# A minibinder for a Rhodobacterales monooxygenase

The target is antibiotic biosynthesis monooxygenase from Rhodobacterales.

Target sequence: MFARITPFQLKPGTTDAAMAKADELKPKIMGLPGMQAFTVAADENGKGYTIAVGESRETSDGNMEQARAIWGEMAEFLAEMPTPEGYDRVRHWDN

Starting binder sequence: SFLDQLSEEQLEELIEEGVALLIALTAIYKSIPGAEENPPIDNAYISLAARLWDAIVALQRALRRARRARGGDPDDFSDLFDRAARRANN

Structure prediction before any mutation:
């Protein structure tokens, strides 16, 4: 397993619109090769994280251009371009 | 880095222009019927958006370094992104 975690900051007042846009992007995000789980969380001030859990570093690295293009569709809501962080030690537990 | 030779004003202008271009490119792509199912169009969009993304991030890093060097606030980009969105919609 490999996790790509991206801290982000949205423009003030745009959180609900950005989350609705993320809902529209769900098929593209979940269709990425090797995607196992995806979480997006944001607060009322637009601060948040995405957590993408994939099967390997290799599949996650192979998705980077597509992932950047998906983030490009969010650019109108962003207060800055975020930088993803990769983690090769992952524990993901579902109920 | 050659970006460290640019002034803060030049870096700010490049970020604003880059973000505006990314927003406009995405709007054009979304306006083309069937773009996601047309590999030449979809692949061109993905490649350009990824390159713009990387360029903007590099410019942001350089601007943060320049602001820190003069004792300014390194993390205030909101005005640049607001101007970029307005530029993209004109």
């Amino acid at each position: 397993m490999f996790a790509r975690i991206t801290p982000f900051q949205l423009k003030p007042g745009t959180t609900d619109a950005a989350m609705a846009k993320a809902d529209e992007l769900k098929p593209k995000i979940m269709g990425l090769p090797g995607m196992q789980a995806f979480t997006v969380a944001a607060d009322e001030n637009g601060k948040g994280y995405t957590i993408a859990v994939g099967e390997s570093r290799e599949t996650s690295d192979g998705n980077m251009e597509q992932a950047r293009a998906i983030w490009g569709e969010m650019a109108e809501f962003l207060a800055e371009m975020p930088t993803p962080e990769g983690y090769d030690r992952v524990r993901h537990w579902d109920n | 880095s050659f970006l460290d030779q640019l002034s803060e004003e030049q870096l700010e202008e490049l970020i604003e222009e880059g973000v505006a271009l990314l927003i406009a490119l995405t709007a054009i792509y979304k306006s083309i019927p069937g773009a996601e199912e047309n590999p030449p169009i979809d692949n061109a969009y993905i490649s350009l958006a990824a390159r713009l993304w990387d360029a903007i991030v590099a410019l942001q890093r350089a601007l943060r370094r320049a602001r820190r060097a003069r004792g300014g606030d390194p993390d205030d980009f909101s005005d640049l992104f607001d101007r970029a969105a307005r530029r993209a919609n004109n």

All the structures and effects on binding described here are computed, and none has been measured.

## Along the binder's three helices

The starting design is the first template, and its first mutant has tyrosine in place of Leu22, methionine in place of Phe81 and leucine in place of Asp82. It scores far below the template. Originally, Leu22 in helix 1 rests against the target's Gly72 and Ala75. In helix 3, Phe81 covers the target's loop from Leu78 to Met81, and Asp82 forms a salt bridge with the target's Lys11. The mutant cannot be placed reliably on the target, so its contacts are unknown. Losing the ring or the charge pair could be costly, but neither effect is isolated.

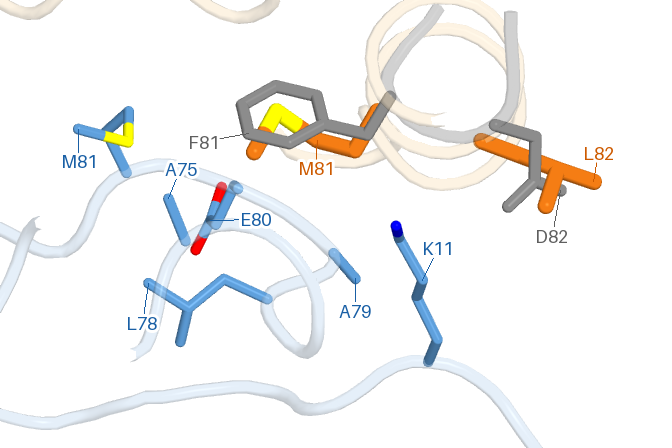
Methionine in place of Phe81 and leucine in place of Asp82 near the target's Lys11 and Leu78 to Met81, with old side chains gray, new ones orange and target residues blue. Throughout, dashed lines are the polar contacts of just the one model drawn; some don't hold up in repeat predictions, and the text doesn't count them.

Phenylalanine in place of Trp53, together with proline in place of Ser78, is expected to enhance affinity. The smaller ring in helix 2 still meets the target's Arg68, Trp71, Met81 and Pro82, and exchanges Leu78 for Pro84. Ser78 in helix 3 only grazes the target's Ala79, and the proline has no lasting partner. Elsewhere, Leu22 leaves the target's Ala75, and the binder's Tyr45 loses a hydrogen bond to the target's backbone at Ala69. Phenylalanine may fit this largely nonpolar patch more comfortably, or proline may steady the start of its helix. Both substitutions enter the template.

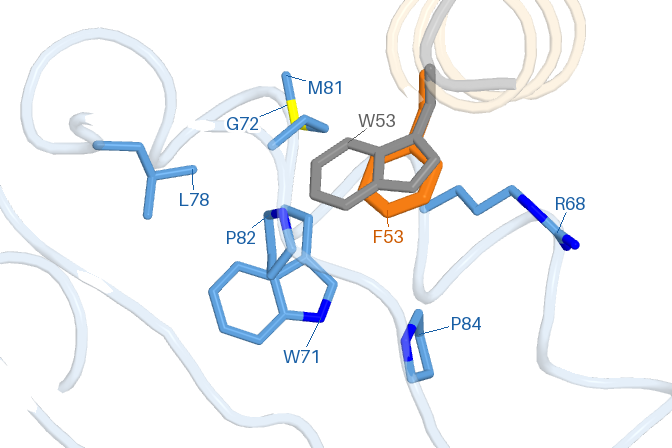
Phenylalanine in place of Trp53, among target residues including Arg68, Trp71, Met81, Pro82 and Pro84.

With isoleucine in place of Phe53, the mutant scores level with the template, which keeps its phenylalanine. Isoleucine holds on to the target's Arg68 and Met81 but no longer reaches Trp71, Pro82 or Pro84, and the binder's Ile56 slips off Met81. The thinner contacts do not explain the unchanged result, though it suggests that a branched hydrophobic side chain can stand in for the ring.

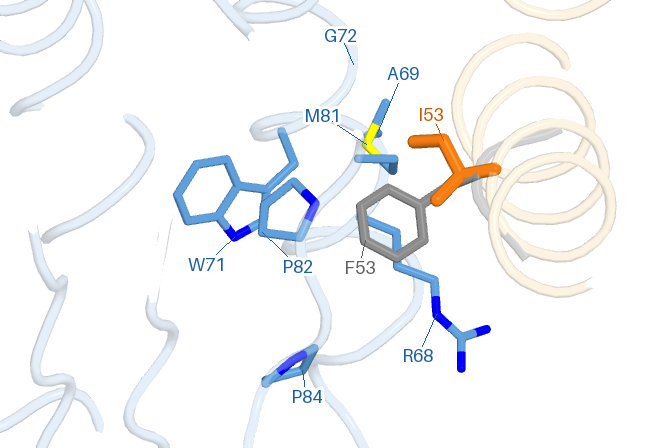
Isoleucine in place of Phe53, shown with the target's Arg68, Trp71, Met81, Pro82 and Pro84.

The next mutant combines histidine in place of Ser47, tryptophan in place of Phe53, valine in place of Phe81 and glutamine in place of Asp82. It is expected to reduce affinity sharply and is set aside. In helix 2, His47 turns a faint contact with the target's Glu65 into a hydrogen bond, and Trp53 meets the same residues as phenylalanine. Helix 3 gives up much more: Val81 reaches only Ala79 of the target's loop, and neutral Gln82 merely brushes the target's Lys11. The binder's Ile23 and Val57 also lose their packing. The helix 3 losses are a plausible cause, although the substitutions cannot be judged separately.

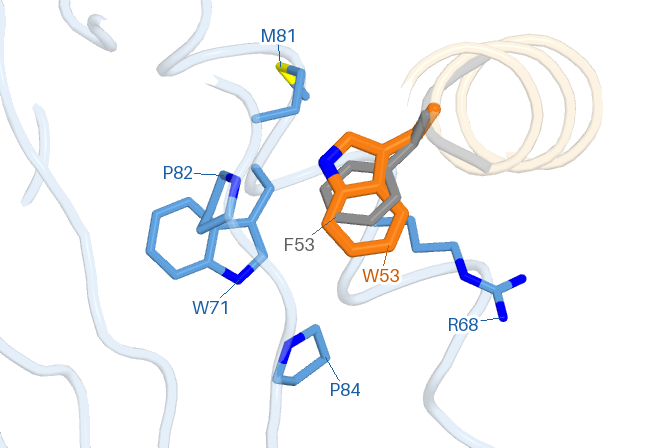
Tryptophan in place of Phe53, beside the target's Arg68, Trp71, Met81, Pro82 and Pro84.

Leucine in place of Asp54 and tyrosine in place of Gln60 give a mutant that scores far below the template, so neither is kept. Both original residues make polar links from helix 2: Asp54 pairs with the target's Arg68, while Gln60 lies against the target's Met81 and hydrogen-bonds to its backbone. No dependable arrangement of the mutant complex emerges. Leucine cannot form a salt bridge, and tyrosine may be too bulky to reproduce glutamine's bond, so either could contribute.

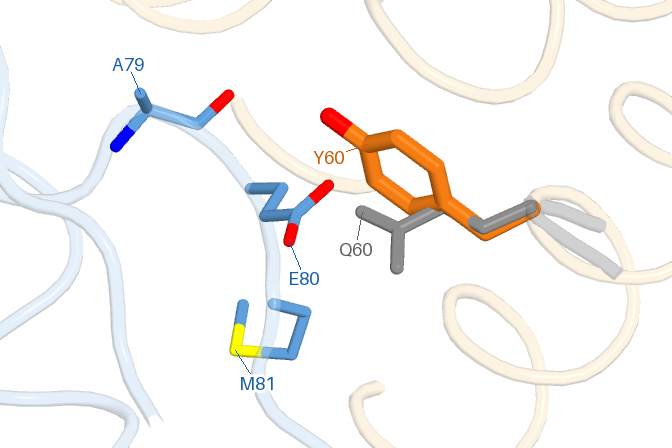
Tyrosine in place of Gln60 near the target's Ala79, Glu80 and Met81, with the mutant laid onto the template's pose.

In helix 1, tryptophan in place of Leu22 and lysine in place of Ile23 leave predicted affinity about where it is. Leucine contacts only the target's Gly72, whereas tryptophan also spreads over Trp71, Ala75, Leu78 and Met81. Lys23 keeps isoleucine's contact with Ala75 but brings a positive charge near the target's Lys11. Farther off, Tyr45 settles against the target's Ala69, and the binder's Lys30 is no longer close to the target's Lys28. The new repulsion may cancel these apparent gains, or the extra packing may be worth little. The template stays as it is.

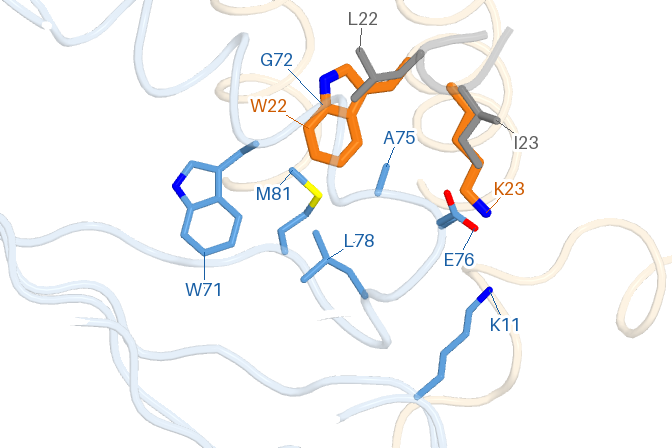
Tryptophan in place of Leu22 and lysine in place of Ile23, with the target's Lys11, Trp71, Gly72, Ala75, Leu78 and Met81.

Valine in place of Ile46 makes no appreciable difference and is not adopted. Valine is one carbon smaller, but from this site in helix 2 it touches the same target residues, Glu65, Gln66 and Ala69. That carbon appears to be dispensable.

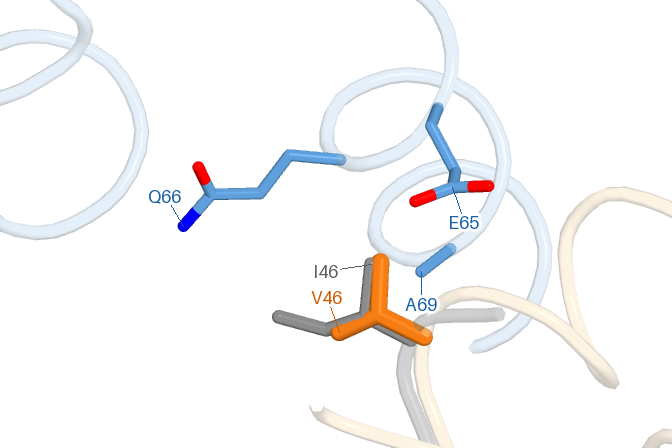
Valine in place of Ile46, facing the target's Glu65, Gln66 and Ala69.

A mutant with alanine in place of Ile46 and glutamate in place of Asp54 scores on a par with the template, which again stands. Ala46 only skims the target's Glu65 and Ala69, while Glu54 preserves both the packing and the salt bridge with the target's Arg68. The binder's Tyr29 and Glu36 gain contacts with the target's Lys28, Lys30 moves clear of that lysine, and Ile23 leaves the target's Ala75. Unless these shifts mask a loss, position 46 needs little bulk and position 54 accepts either acidic side chain.

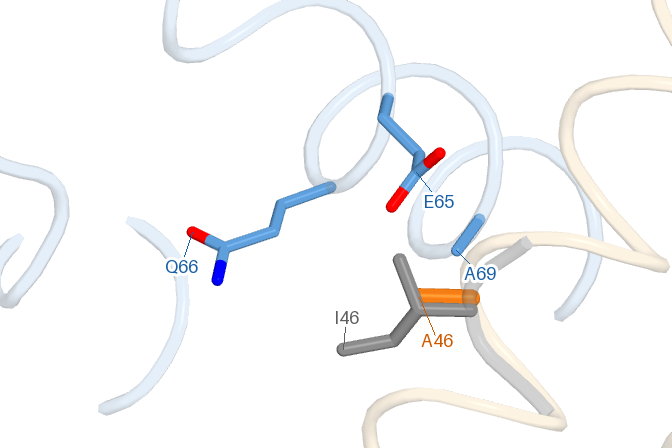
Alanine in place of Ile46, opposite the target's Glu65, Gln66 and Ala69.

## The binder's loops and their neighbors

Tyrosine in place of Glu36, proline in place of Asp76 and valine in place of Ala85 together score above the template. In the first loop, Tyr36 trades a salt bridge with the target's Lys28 for packing against it, as an aromatic ring can do along a lysine's carbon chain. In the second loop, Asp76 has no regular partner, but Pro76 nestles against the target's Gln9, Ala79 and Glu80. Val85 in helix 3 meets the target's Glu76, where alanine only brushes Lys11.

The neighbors adjust too. The binder's Phe77 gains a backbone-to-backbone hydrogen bond with the target's Ala79, and Pro78 now leans on that alanine. Against this, the binder's Asp75 approaches the like-charged Glu80, and Phe53 and Val57 lose the target's Pro84 and Met81, respectively. Proline restricts the backbone and may hold the loop in a suitable shape, but the gain belongs to the set, and all three substitutions are carried forward.

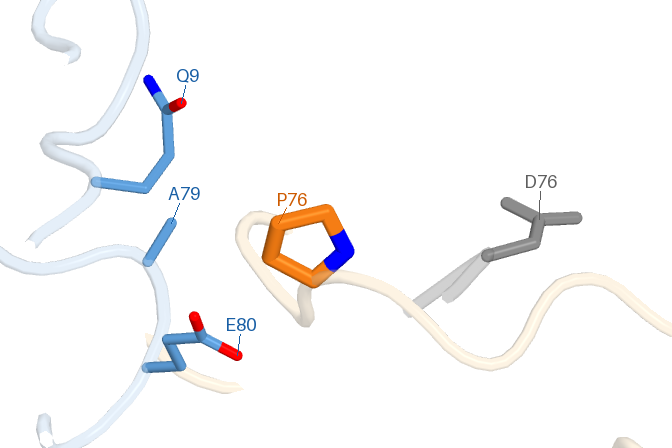
Proline in place of Asp76 by the target's Gln9, Ala79 and Glu80, with the old binder laid onto the new pose.

Phenylalanine in place of Tyr45 is expected to leave affinity essentially unchanged, and tyrosine stays. In this template, the helix 2 tyrosine has only glancing contact with the target's Ala69 and Glu73, while phenylalanine sits against Ala69. The hydroxyl group seems to contribute little here.

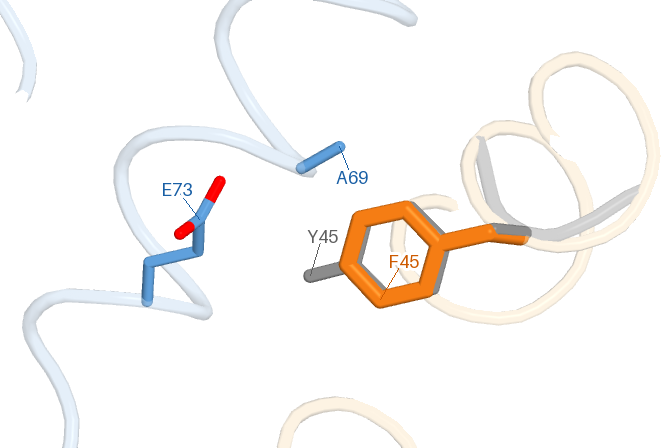
Phenylalanine in place of Tyr45, near the target's Ala69 and Glu73.

With asparagine in place of Phe81, the mutant scores below the template and is dropped. The ring lies across the target's Leu78, Ala79, Glu80 and Met81, whereas the small polar amide finds no consistent contact. The binder shifts on the target, and its Pro76 comes away from Ala79 and Glu80. Because this substitution stands alone, it is direct evidence that Phe81 matters, probably as a hydrophobic anchor that also keeps the adjoining loop seated.

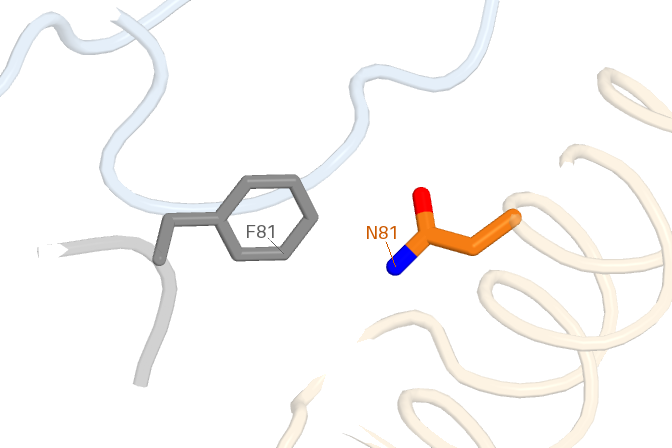
Asparagine in place of Phe81, with the old binder laid onto the new pose and no target residue near enough to draw.

Valine in place of Leu22, paired with valine in place of Phe77, is expected to reduce affinity greatly. Val22 still meets the target's Gly72. Val77, however, loses both phenylalanine's packing against the target's Glu80 and the backbone hydrogen bond to Ala79. Pro76 also parts from Ala79, though Val57 regains the target's Met81. These contacts point toward position 77 without proving it: a backbone bond can depend on the side chain that positions it. Neither valine is kept.

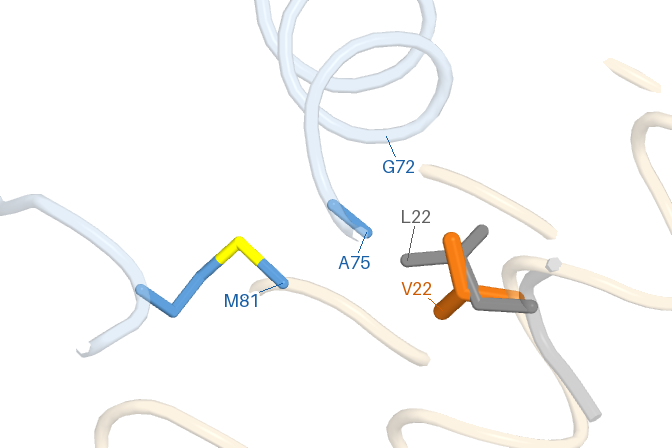
Valine in place of Leu22, with the target's Gly72, Ala75 and Met81.

## Helix 1 and the rim of the interface

Lysine in place of the binder's Leu21 scores above the template and is adopted. Neither side chain at this helix 1 position makes sustained contact with the target. Elsewhere, Val57 returns to the target's Met81, and the binder's Asp75 is no longer near the target's Glu80. Direct contacts do not explain the gain; perhaps a charged residue simply suits this part of the binder better than a hydrophobic one.

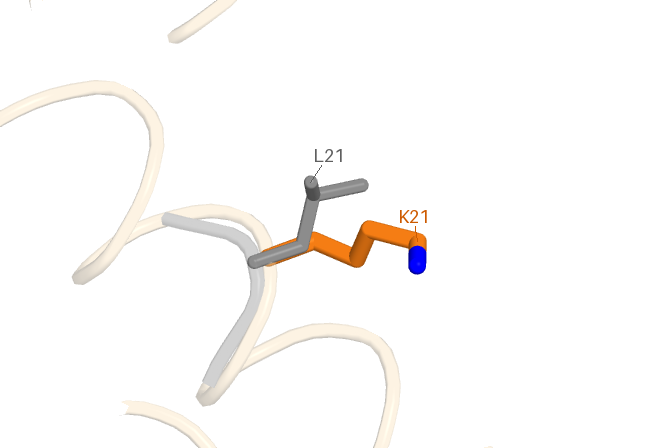
Lysine in place of the binder's Leu21, with no target residue close enough to appear.

Another mutant has arginine in place of Ile28, asparagine in place of Lys30, glutamate in place of Pro40 and glutamate in place of Asp73. It is expected to enhance affinity and becomes the template. Of these binder positions, only 30 engages the target, before or after. Lys30 forms a salt bridge with the target's Glu73 but also sits near the target's positive Lys21. Neutral Asn30 hydrogen-bonds to the same glutamate without that repulsion, and Tyr45 comes to rest on the target's Ala69. Relief of the charge conflict is a reasonable explanation, though the other substitutions could act through the binder's own structure.

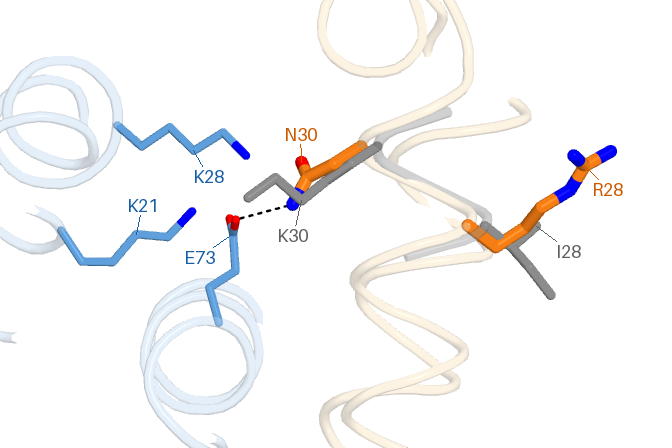
Asparagine in place of Lys30 and arginine in place of Ile28, shown with the target's Lys21, Lys28 and Glu73.

## Around the target's charged side chains

Tryptophan in place of Asp54 and glutamine in place of Pro76 produce a mutant that scores far below the template and is discarded. Trp54 forfeits the salt bridge to the target's Arg68 and hardly reaches that residue. Gln76 retains the target's Gln9 and Glu80 but loses Ala79, and it lacks proline's rigidity. The result fits a preference for an acid at position 54, although neither this tryptophan nor the earlier leucine is tested alone.

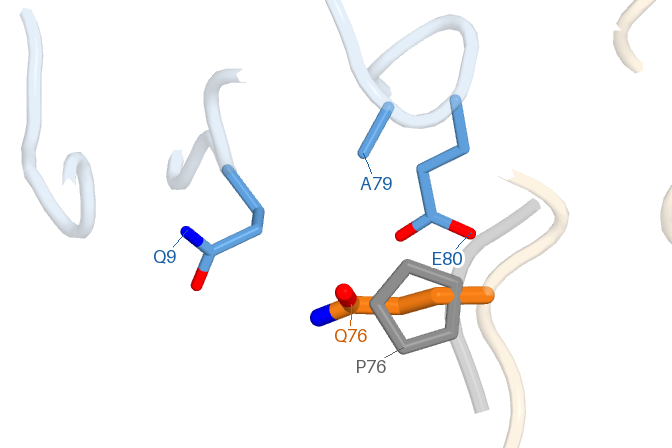
Glutamine in place of Pro76, beside the target's Gln9, Ala79 and Glu80.

Phenylalanine in place of Leu22, with glutamate in place of Asn30, is expected to reduce affinity substantially, so the template is unchanged. Phe22 touches the target's Gly72 and Met81, just as leucine now does. Glu30 gains a salt bridge to the target's Lys21 but replaces the hydrogen bond to the target's Glu73 with a meeting of negative charges. Position 30 thus lies between opposite charges, and both lysine and glutamate attract one neighbor while repelling the other. That may explain the drop, though a cost from Phe22 cannot be excluded.

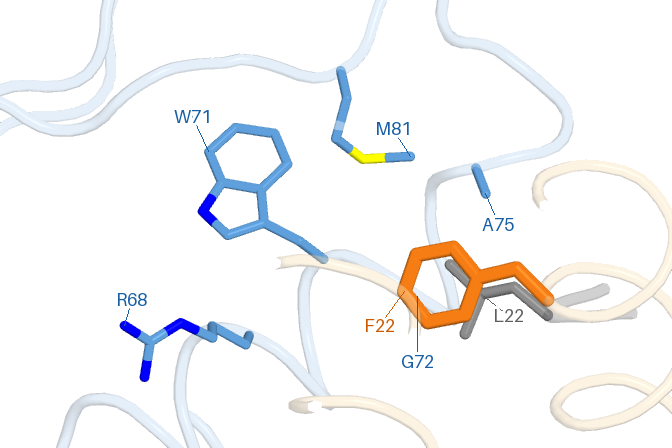
Phenylalanine in place of Leu22, with the target's Arg68, Trp71, Gly72, Ala75 and Met81.

Alanine in place of Val85 scores about even with the template, and valine remains. The contact with the target's Glu76 disappears, leaving a slight touch on Lys11. This return to the starting residue suggests that the earlier gain owes more to Tyr36, Pro76 or both than to the valine that accompanies them.

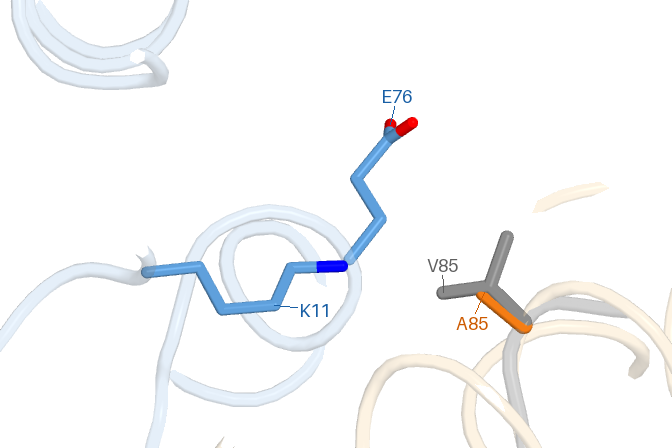
Alanine in place of Val85, near the target's Lys11 and Glu76.

A further mutant carries tryptophan in place of Tyr29, tyrosine in place of Phe77, glutamine in place of Asp82 and tyrosine in place of Val85. It scores far below the template and is not retained. The new aromatic residues preserve the old contacts: Trp29 grazes the target's Lys28, Tyr77 holds the target's Ala79 and Glu80, and Tyr85 meets the target's Glu76. The visible difference is that Gln82 offers the target's Lys11 a hydrogen bond instead of a salt bridge. The lost charge may matter, but the contacts do not clearly account for so large a fall.

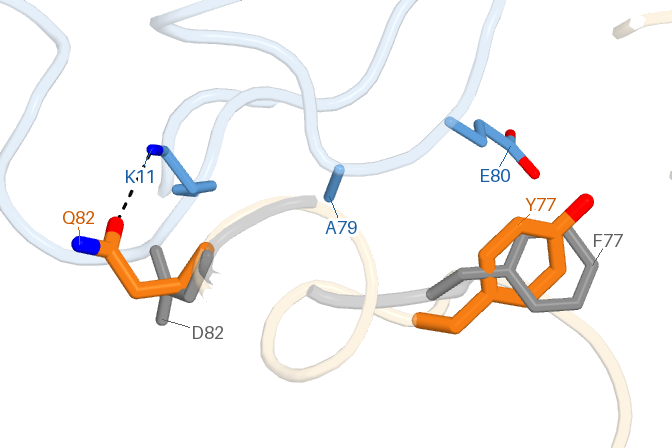
Tyrosine in place of Phe77 and glutamine in place of Asp82, with the target's Lys11, Ala79 and Glu80.

Methionine in place of Asn30 and alanine in place of Gln60 are together expected to reduce affinity severely, and both are rejected. In the template, Asn30 hydrogen-bonds to the target's Glu73, while Gln60 lies along the target's Glu80 and Met81 and bonds to the latter's backbone. The mutant's position on the target is too uncertain to give contacts. Neither new side chain can donate a hydrogen bond, a likely source of trouble, though the share of each is unknown.

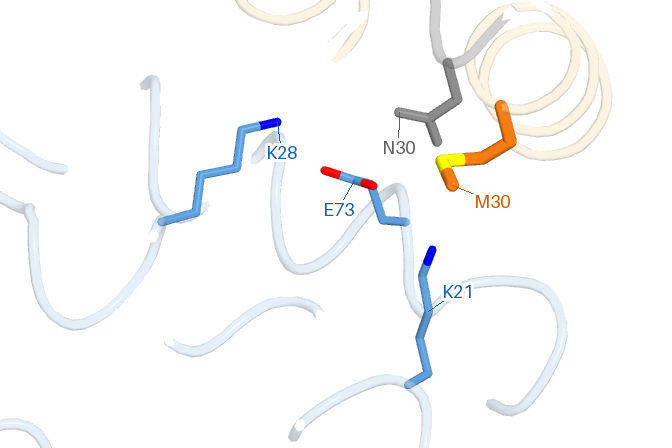
Methionine in place of Asn30, shown with the target's Lys21, Lys28 and Glu73.

## The interface as a whole

The best design overall is the template established when Asn30 enters, and it scores far above the starting design, with a confidently predicted interface. Its new residues are Lys21, Arg28, Asn30, Tyr36, Glu40, Phe53, Glu73, Pro76, Pro78 and Val85.

Final binder sequence: SFLDQLSEEQLEELIEEGVAKLIALTARYNSIPGAYENPEIDNAYISLAARLFDAIVALQRALRRARRARGGEPDPFPDLFDRAVRRANN

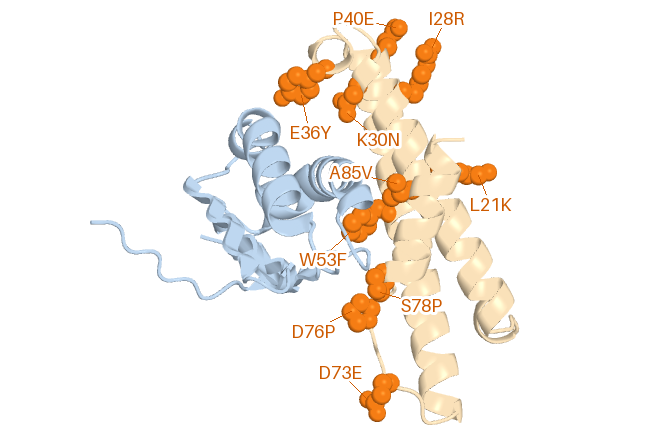
The whole final complex, with the target pale blue, the binder pale orange and side chains that differ from the start as orange spheres.

The predictions favor a binder that grips the target's loop from Leu78 to Pro82 and lies along the helix before it. Binder position 81 calls for a large hydrophobic side chain, with phenylalanine the best of those tried. Phenylalanine or isoleucine at 53 suits the patch around the target's Arg68 and Met81. Proline at 76 and phenylalanine at 77 appear to seat the binder's loop against the target's Ala79 and Glu80.

Around this core, the favored designs have an acid at 54 for the target's Arg68, aspartate at 82 for its Lys11, glutamine at 60 for its Met81 backbone, tyrosine at 36 against its Lys28, and a neutral hydrogen-bond donor at 30 between its Lys21 and Glu73. These preferences are inferred from combined substitutions, whereas lysine at binder position 21 helps on its own despite having no direct partner.

Positions 45, 46 and 85 tolerate smaller side chains, and no mutant with extra bulk at 22 comes out ahead. The predictions argue against a small or polar residue at 81 and, less directly, against losing the ring at 77, removing the acids at 54 and 82, giving up the hydrogen bond from 60, or placing a charge at 30.